Student: My target is a PPC domain-containing protein from Christensenella hongkongensis, possibly just one domain of it, and my binder is a nanobody, numbered sequentially along its chain.

Target: MKYRVFGETIALRLEKGDKIMECIKDICTRVTAVKAGTISGLGACRTATLGVYNLPGKEYIPHDYEGNLELASLTGNVSQMNGEVYLHIHAVFGDEKGNVYAGHLNEAEISATGEIFITVLDGVIDRKYSDEIGLNLMQF

Starting nanobody: QVQLVESGGGLVQAGGSLRLSCAASGFTVSDPSMYWYRQAPGKEREWVAAIYTLEDDIEYADSVKGRFTISRDNAKNTVYLQMNSLKPEDTAVYYCYVIWGRFYWGQGTQVTVSA

This is the structural model for those sequences.
Amino acid sequence: MKYRVFGETIALRLEKGDKIMECIKDICTRVTAVKAGTISGLGACRTATLGVYNLPGKEYIPHDYEGNLELASLTGNVSQMNGEVYLHIHAVFGDEKGNVYAGHLNEAEISATGEIFITVLDGVIDRKYSDEIGLNLMQF
Amino acid sequence: QVQLVESGGGLVQAGGSLRLSCAASGFTVSDPSMYWYRQAPGKEREWVAAIYTLEDDIEYADSVKGRFTISRDNAKNTVYLQMNSLKPEDTAVYYCYVIWGRFYWGQGTQVTVSA
Repeated sequence: MKYRVFGETIALRLEKGDKIMECIKDICTRVTAVKAGTISGLGACRTATLGVYNLPGKEYIPHDYEGNLELASLTGNVSQMNGEVYLHIHAVFGDEKGNVYAGHLNEAEISATGEIFITVLDGVIDRKYSDEIGLNLMQF
Repeated sequence: QVQLVESGGGLVQAGGSLRLSCAASGFTVSDPSMYWYRQAPGKEREWVAAIYTLEDDIEYADSVKGRFTISRDNAKNTVYLQMNSLKPEDTAVYYCYVIWGRFYWGQGTQVTVSA
């Protein structure tokens, strides 16, 4: 991947074979150490793993997709939990037949290019596990 | 705590040279990308040079390409901007910049190039 900084915004260009979550995590950890930010993007992928949260079971139900996948929307944020970078990203994919797949992004592999923007917030957002919901919630 | 302190500015004749320094604390200068910006009176702050950690790339604004050199000295935890063949239009306050957790600017150092 290649990136540039424009003031408080980081622009990422992902290349074929790049893994979206791995690349964003790399930027947010060893390159910038970002602890509060917003994330948006689009691109094209060969594979994607998406999850939907099952509240009664307190678990994500994963689904794997493969093929010619259009990353129509990537939306999320970066925060921290116990001093570690925490990514929370949802994505929407379309296929050649016009089917739509959406959910919590576990990972996706770029097939052509990915275009991602990370806007750094001047601060820190912490997270804490909620026993009631079974999720790591933003702590204010 | 992250801190950036610029130094090395001053008054110089056109065609002269200066070396700016950005002393960093609270992080290691080889970890993040490091940037130089400048702001001339009555103008917006503009990007001058960058040294990136991924792919070990260095980039310059077109207006300074071939005249300015960015570098880092890990032992001194310092980033430099070597400015050669200075022109009156290079007159500005020069800022060091980093994103490390948050975004940080140094206080700036004045460079004045006389005709």

Where is the site?

Tutor: It spans the target's strand residues Y3, R4, V5, I10 and V120, a helical stretch from T29 to T32, and neighbouring loops that include G7, E8, A33 and D122. The structures and binding effects we discuss may be plausible, but they are computed, not measured.

Student: The binder's E59, in CDR2, lies against target R4 and forms a salt bridge with it. If the E59W mutant were made, would it lose grip on the target?

Tutor: Yes, its grip is predicted to loosen. Tryptophan finds no lasting contact, and giving up the charge pairing with R4 is the likely cost. The starting design remains the current lead.

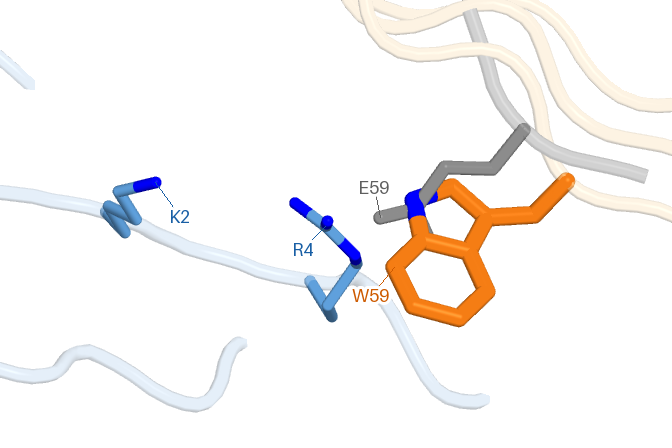
E59W with target K2 and R4; in these close-ups the old side chain is gray, the new one orange and the target's residues blue. In every panel, a dashed line is a polar contact in that particular model; the description keeps to bonds found in a majority of the models.

Student: Binder D31 in CDR1 only grazes target R30 and V31, while G101 in CDR3 makes backbone-to-backbone hydrogen bonds with target T32 and A33. Would I regret ordering D31Y with G101L?

Tutor: Probably; predicted binding gets worse. The mutant has no reliable placement on the target. A side chain at 101 may crowd the close backbone approach that glycine allows, though D31Y could also be responsible.

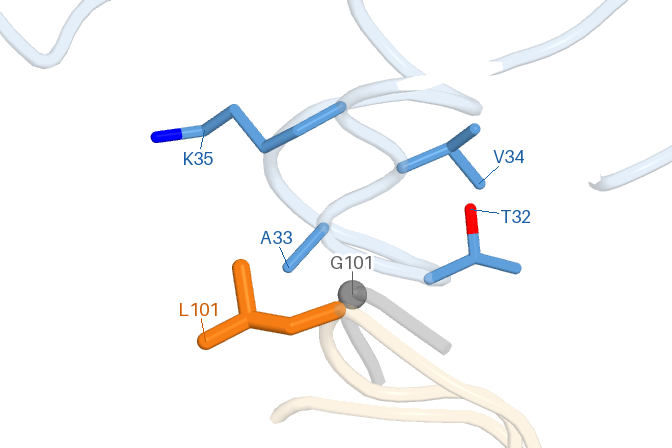
G101L with target T32, A33, V34 and K35.

Student: The binder's Y52, in CDR2, rests against target Y3 and R4. Is Y52F worse at binding than the current lead?

Tutor: Yes, far worse in the prediction, with no dependable pose. Only a hydroxyl has gone, which suggests that group matters, although the starting contacts don't show why.

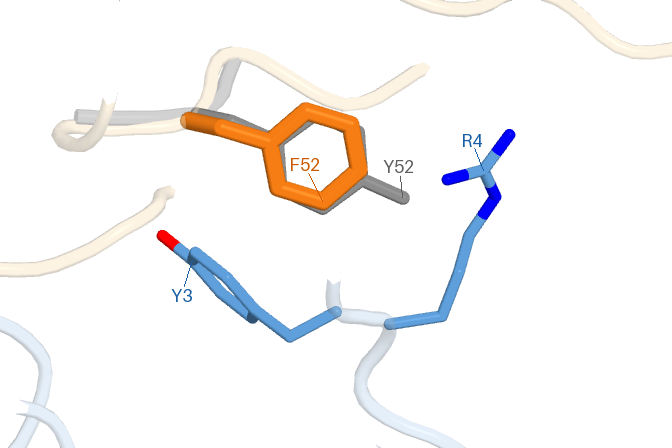
Y52F with target Y3 and R4.

Student: Binder Y35 in CDR1 leans on target V5, and T53 in CDR2 hydrogen-bonds to target Y3. Is Y35L with T53D worth synthesizing for tighter binding?

Tutor: Yes, likely worth it: predicted binding is far better, and this becomes the current lead. L35 still meets V5. D53 keeps the hydrogen bond, nestles against Y3 and adds a salt bridge to target R30. Binder Y52 now touches V5 and hydrogen-bonds to its backbone, while L54 loses contact with target V31. The new charge pair and a better-seated Y52 plausibly explain the gain, but neither change can be credited alone.

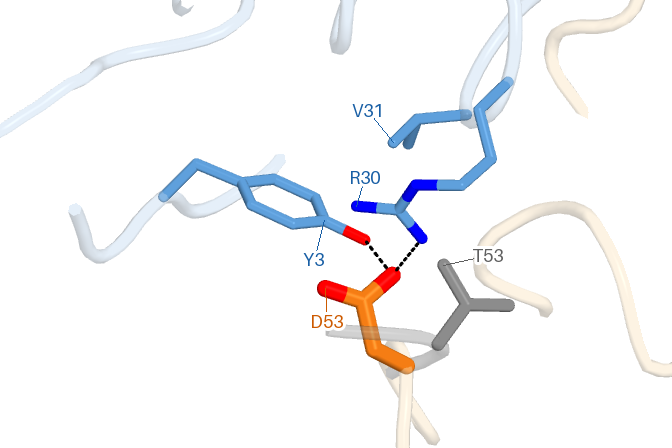
T53D with target Y3, R30 and V31.

Student: So L35 touches target V5, and Y52 covers Y3, R4 and V5, with that hydrogen bond. Would L35G with Y52A lose grip?

Tutor: Yes, the modelled grip loosens greatly, and no convincing pose emerges. Shrinking both side chains probably strips away much of the surface that fits against this strand.

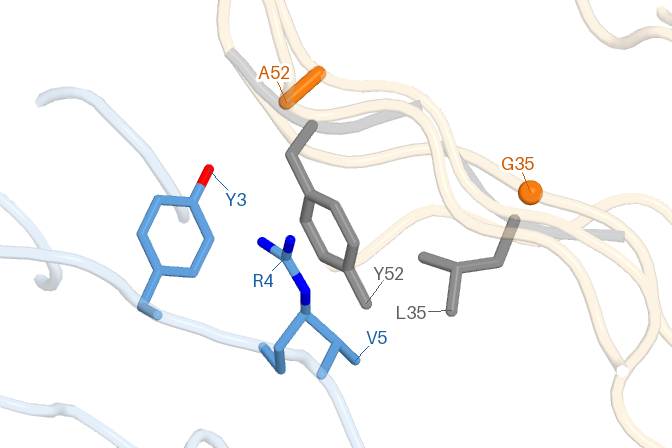
Y52A and L35G, laid onto the earlier design's pose, with target Y3, R4 and V5.

Student: Take Y52 on that strand again, along with D53, which holds target Y3 and R30. Is Y52E with D53M an order I'd regret?

Tutor: Probably; binding is expected to be far worse. E52 touches only Y3, and M53 lies against R30 with neither the salt bridge nor the hydrogen bond to Y3. Binder D57 also loses a salt bridge to target R4, though I99 picks up V5. Losing so many polar links is the likely cause. An acid placed near R4 doesn't necessarily pair with it.

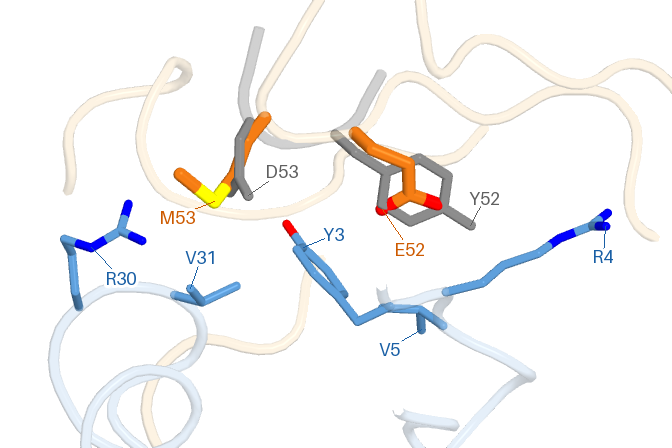
Y52E and D53M with target Y3, R4, V5, R30 and V31.

Student: In CDR3, binder Y97 touches target G7 and hydrogen-bonds to its backbone, and W100 lies along the target from R30 to A33. Does Y97T with W100Y bind worse than the current lead?

Tutor: Yes, it is predicted to be far worse, and its position on the target is uncertain. Threonine is probably too short to reach G7, and tyrosine offers less surface than tryptophan. Either could account for it.

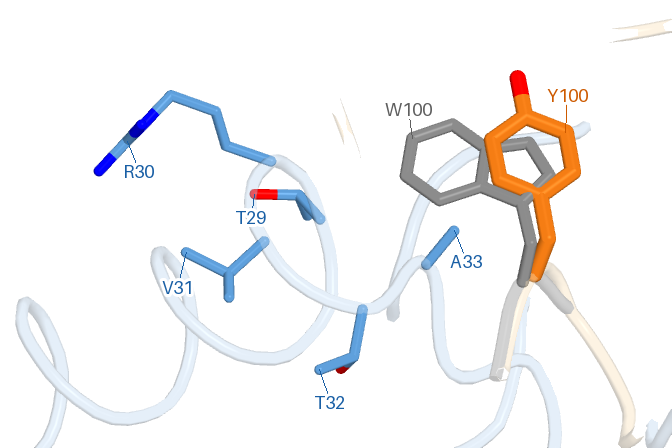
W100Y with target T29, R30, V31, T32 and A33.

Student: Binder P32 in CDR1 just brushes target V31, and F103 in CDR3 contacts target E8, V120 and D122. If I want tighter binding, is P32V with F103L worth making?

Tutor: Yes, likely so. Predicted binding improves, and both changes join the current lead. V32 still only skims the target's V31, and L103 keeps E8 and V120 but leaves D122. The contacts don't explain the gain. Leucine may fit more comfortably, or removing proline may let CDR1 relax.

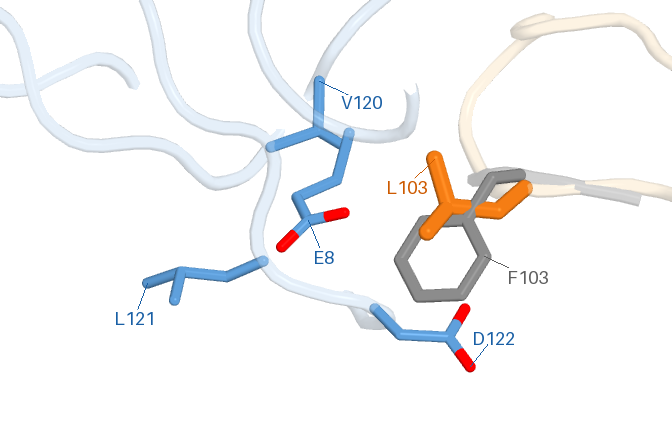
F103L with target E8, V120, L121 and D122.

Student: The binder's S33, in CDR1, hydrogen-bonds to target Y3, and I99 in CDR3 sits against target I10, T32 and V120. Would S33A with I99L lose grip?

Tutor: Yes, the computed grip loosens. A33 makes only glancing contact with Y3 and V5. L99 keeps isoleucine's partners and adds V5, and binder R102 gains a salt bridge to D122, but Y52 stops resting against V5 and L103 loses V120. Leucine's different branching may unsettle its neighbours, or alanine may offer too little in exchange for the hydrogen bond.

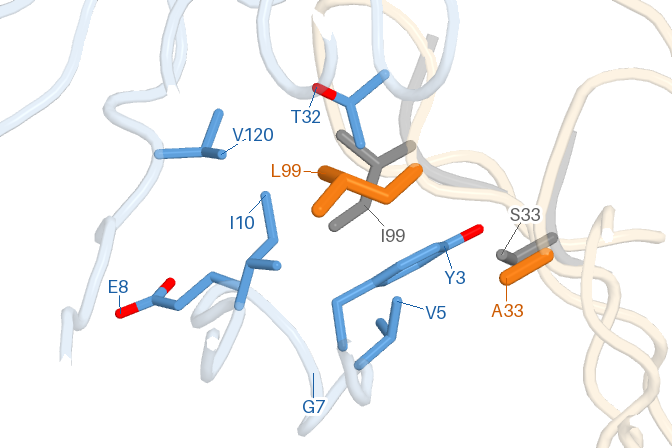
I99L and S33A with target Y3, V5, G7, E8, I10, T32 and V120.

Student: Back to S33 and its hydrogen bond to target Y3. Would I regret ordering S33P by itself?

Tutor: No, it is predicted to improve binding, and it becomes the current lead. The proline ring fits against target Y3, V5 and V31. Filling that hydrophobic corner seems to be worth more than serine's hydrogen bond, and proline may also steady the loop.

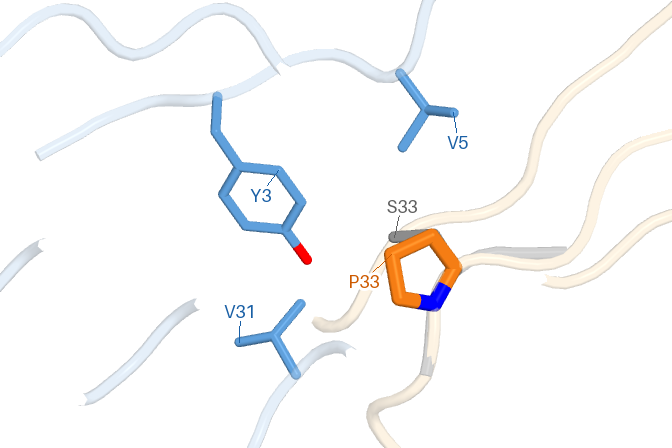
S33P with target Y3, V5 and V31.

Student: With P33 in that corner and Y52 still along target Y3, R4 and V5, is P33N with Y52I a worse binder than the current lead?

Tutor: Yes, far worse, as modelled. N33 touches only V5. I52 keeps Y3 and R4 but loses V5 and the backbone hydrogen bond. Binder D53 also parts from R30, while I99 gains V5. Polar asparagine probably suits the corner poorly, and isoleucine has no hydroxyl to offer the strand.

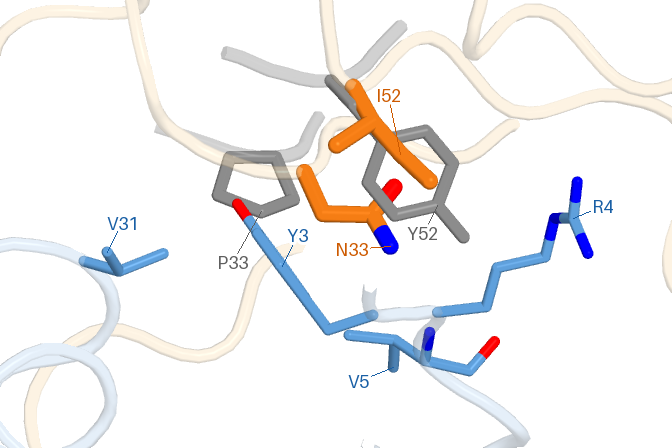
Y52I and P33N with target Y3, R4, V5 and V31.

Student: Binder E59 pairs with target R4, and I99 meets I10, T32 and V120. Is E59M with I99L worth synthesizing for a tighter hold?

Tutor: No, it is expected to bind far worse. M59 touches R4 but has no charge to pair with it. L99 gains V5 and E8 and leaves T32. Binder R102 picks up D122, but L35 loses V5, L103 loses V120, and G101 loses its hydrogen bond to A33. Both I99L mutants pull L103 off V120, hinting that leucine shifts CDR3, though the missing salt bridge may matter as much.

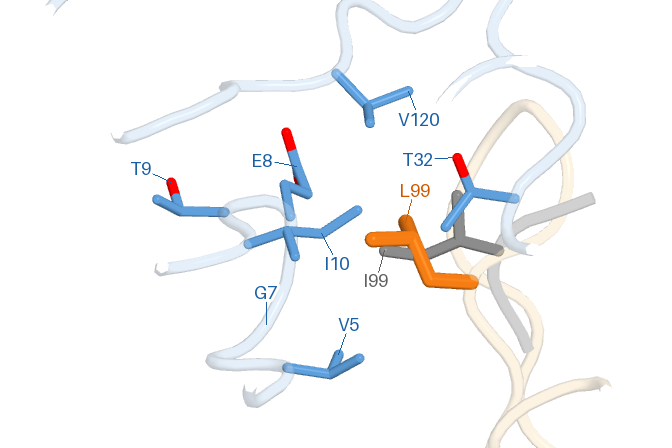
I99L with target V5, G7, E8, T9, I10, T32 and V120.

Student: Binder Y52 lines the target's Y3 to V5 strand, and W100 covers target V31, T32 and A33. Would Y52R with W100T lose grip?

Tutor: Yes, the predicted grip is much looser, with no trustworthy pose. Arginine would bring positive charge beside target R4, and threonine would remove a broad ring from the end of the helix. Both are plausible causes.

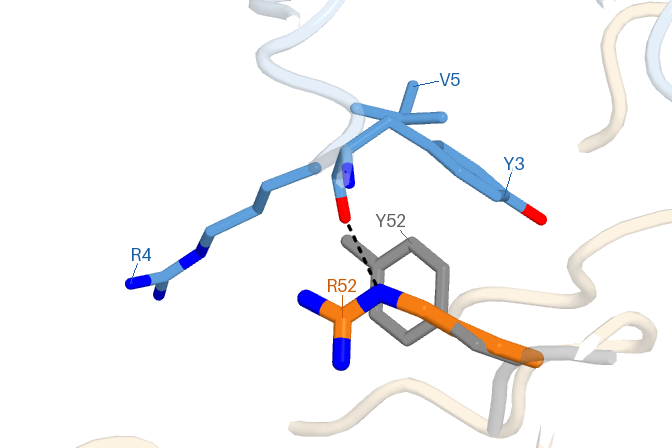
Y52R with target Y3, R4 and V5.

Student: Binder V32 lightly touches target V31, and I99 rests on I10, T32 and V120. Would I regret V32T with I99Q?

Tutor: Probably; computed binding gets far worse. The binder's new T32 hydrogen-bonds to the backbone of target V31. Q99 touches E8 and hydrogen-bonds to the backbone of G7 and E8, but abandons all of isoleucine's partners. The added hydrogen bonds apparently can't make up for leaving that largely hydrophobic patch, though V32T may contribute.

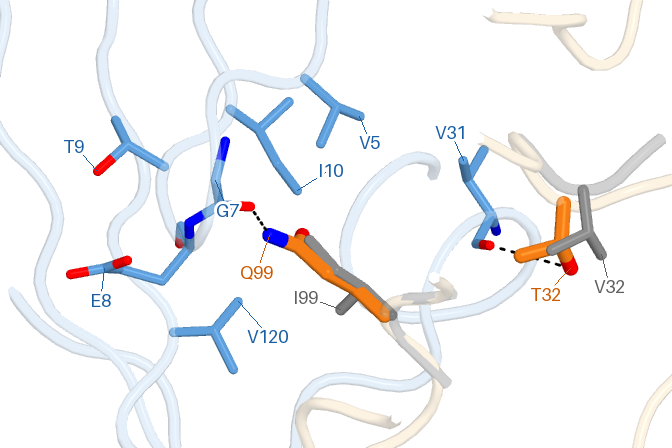
I99Q and V32T with target V5, G7, E8, T9, I10, V31 and V120.

Student: Binder Y52 touches target Y3, R4 and V5, and G101 bonds to the backbone of T32 and A33. Is Y52M with G101I worse at binding than the current lead?

Tutor: Yes, far worse by prediction, and it doesn't settle into a credible pose. Methionine lacks tyrosine's ring and hydroxyl, and branched isoleucine may obstruct the backbone pairing at 101.

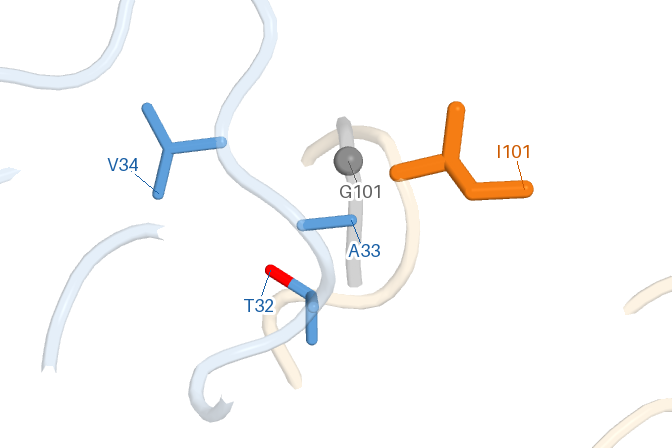
G101I with target T32, A33 and V34.

Student: Which design comes out best overall?

Tutor: The one carrying P32V, S33P, Y35L, T53D and F103L. It is predicted to bind far better than the start, with a confidently modelled interface.

Final nanobody: QVQLVESGGGLVQAGGSLRLSCAASGFTVSDVPMLWYRQAPGKEREWVAAIYDLEDDIEYADSVKGRFTISRDNAKNTVYLQMNSLKPEDTAVYYCYVIWGRLYWGQGTQVTVSA

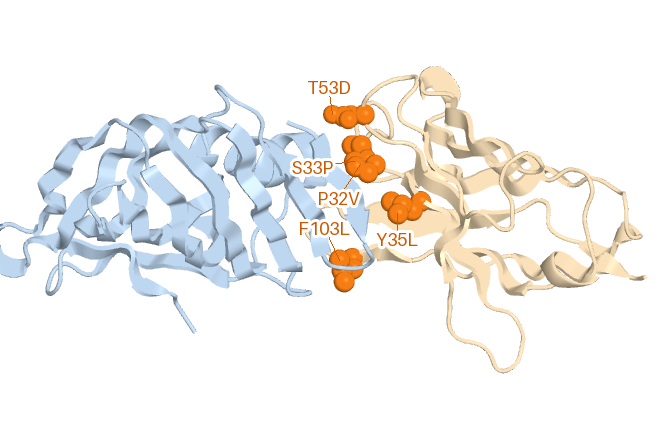
The whole final complex, with the target pale blue, the binder pale orange and the side chains that differ from the start as orange spheres.

Student: So what does this target want from a binder?

Tutor: The predictions favor hydrophobic cover of its exposed strands, with acids for its arginines. On the binder, that means proline at 33 against Y3, V5 and V31, leucine at 35 on V5, isoleucine at 99 on I10, T32 and V120, and leucine at 103 by E8 and V120. D53 pairs with R30, and D57 and E59 with R4.

They also favor hydrogen bonds to the target's backbone: Y52 to V5, Y97 and framework Y37 to G7, and G101 to T32 and A33, with the broad ring of W100 alongside.

Avoid replacing Y52, even with phenylalanine, or removing the charge at 53 or 59. Bulk at 101, smaller residues at 97 and 100, leucine or glutamine at 99, and alanine or asparagine at 33 also appear only in mutants predicted to bind worse. Only Y52F, E59W and S33P come as single changes, so those lessons are the firmest.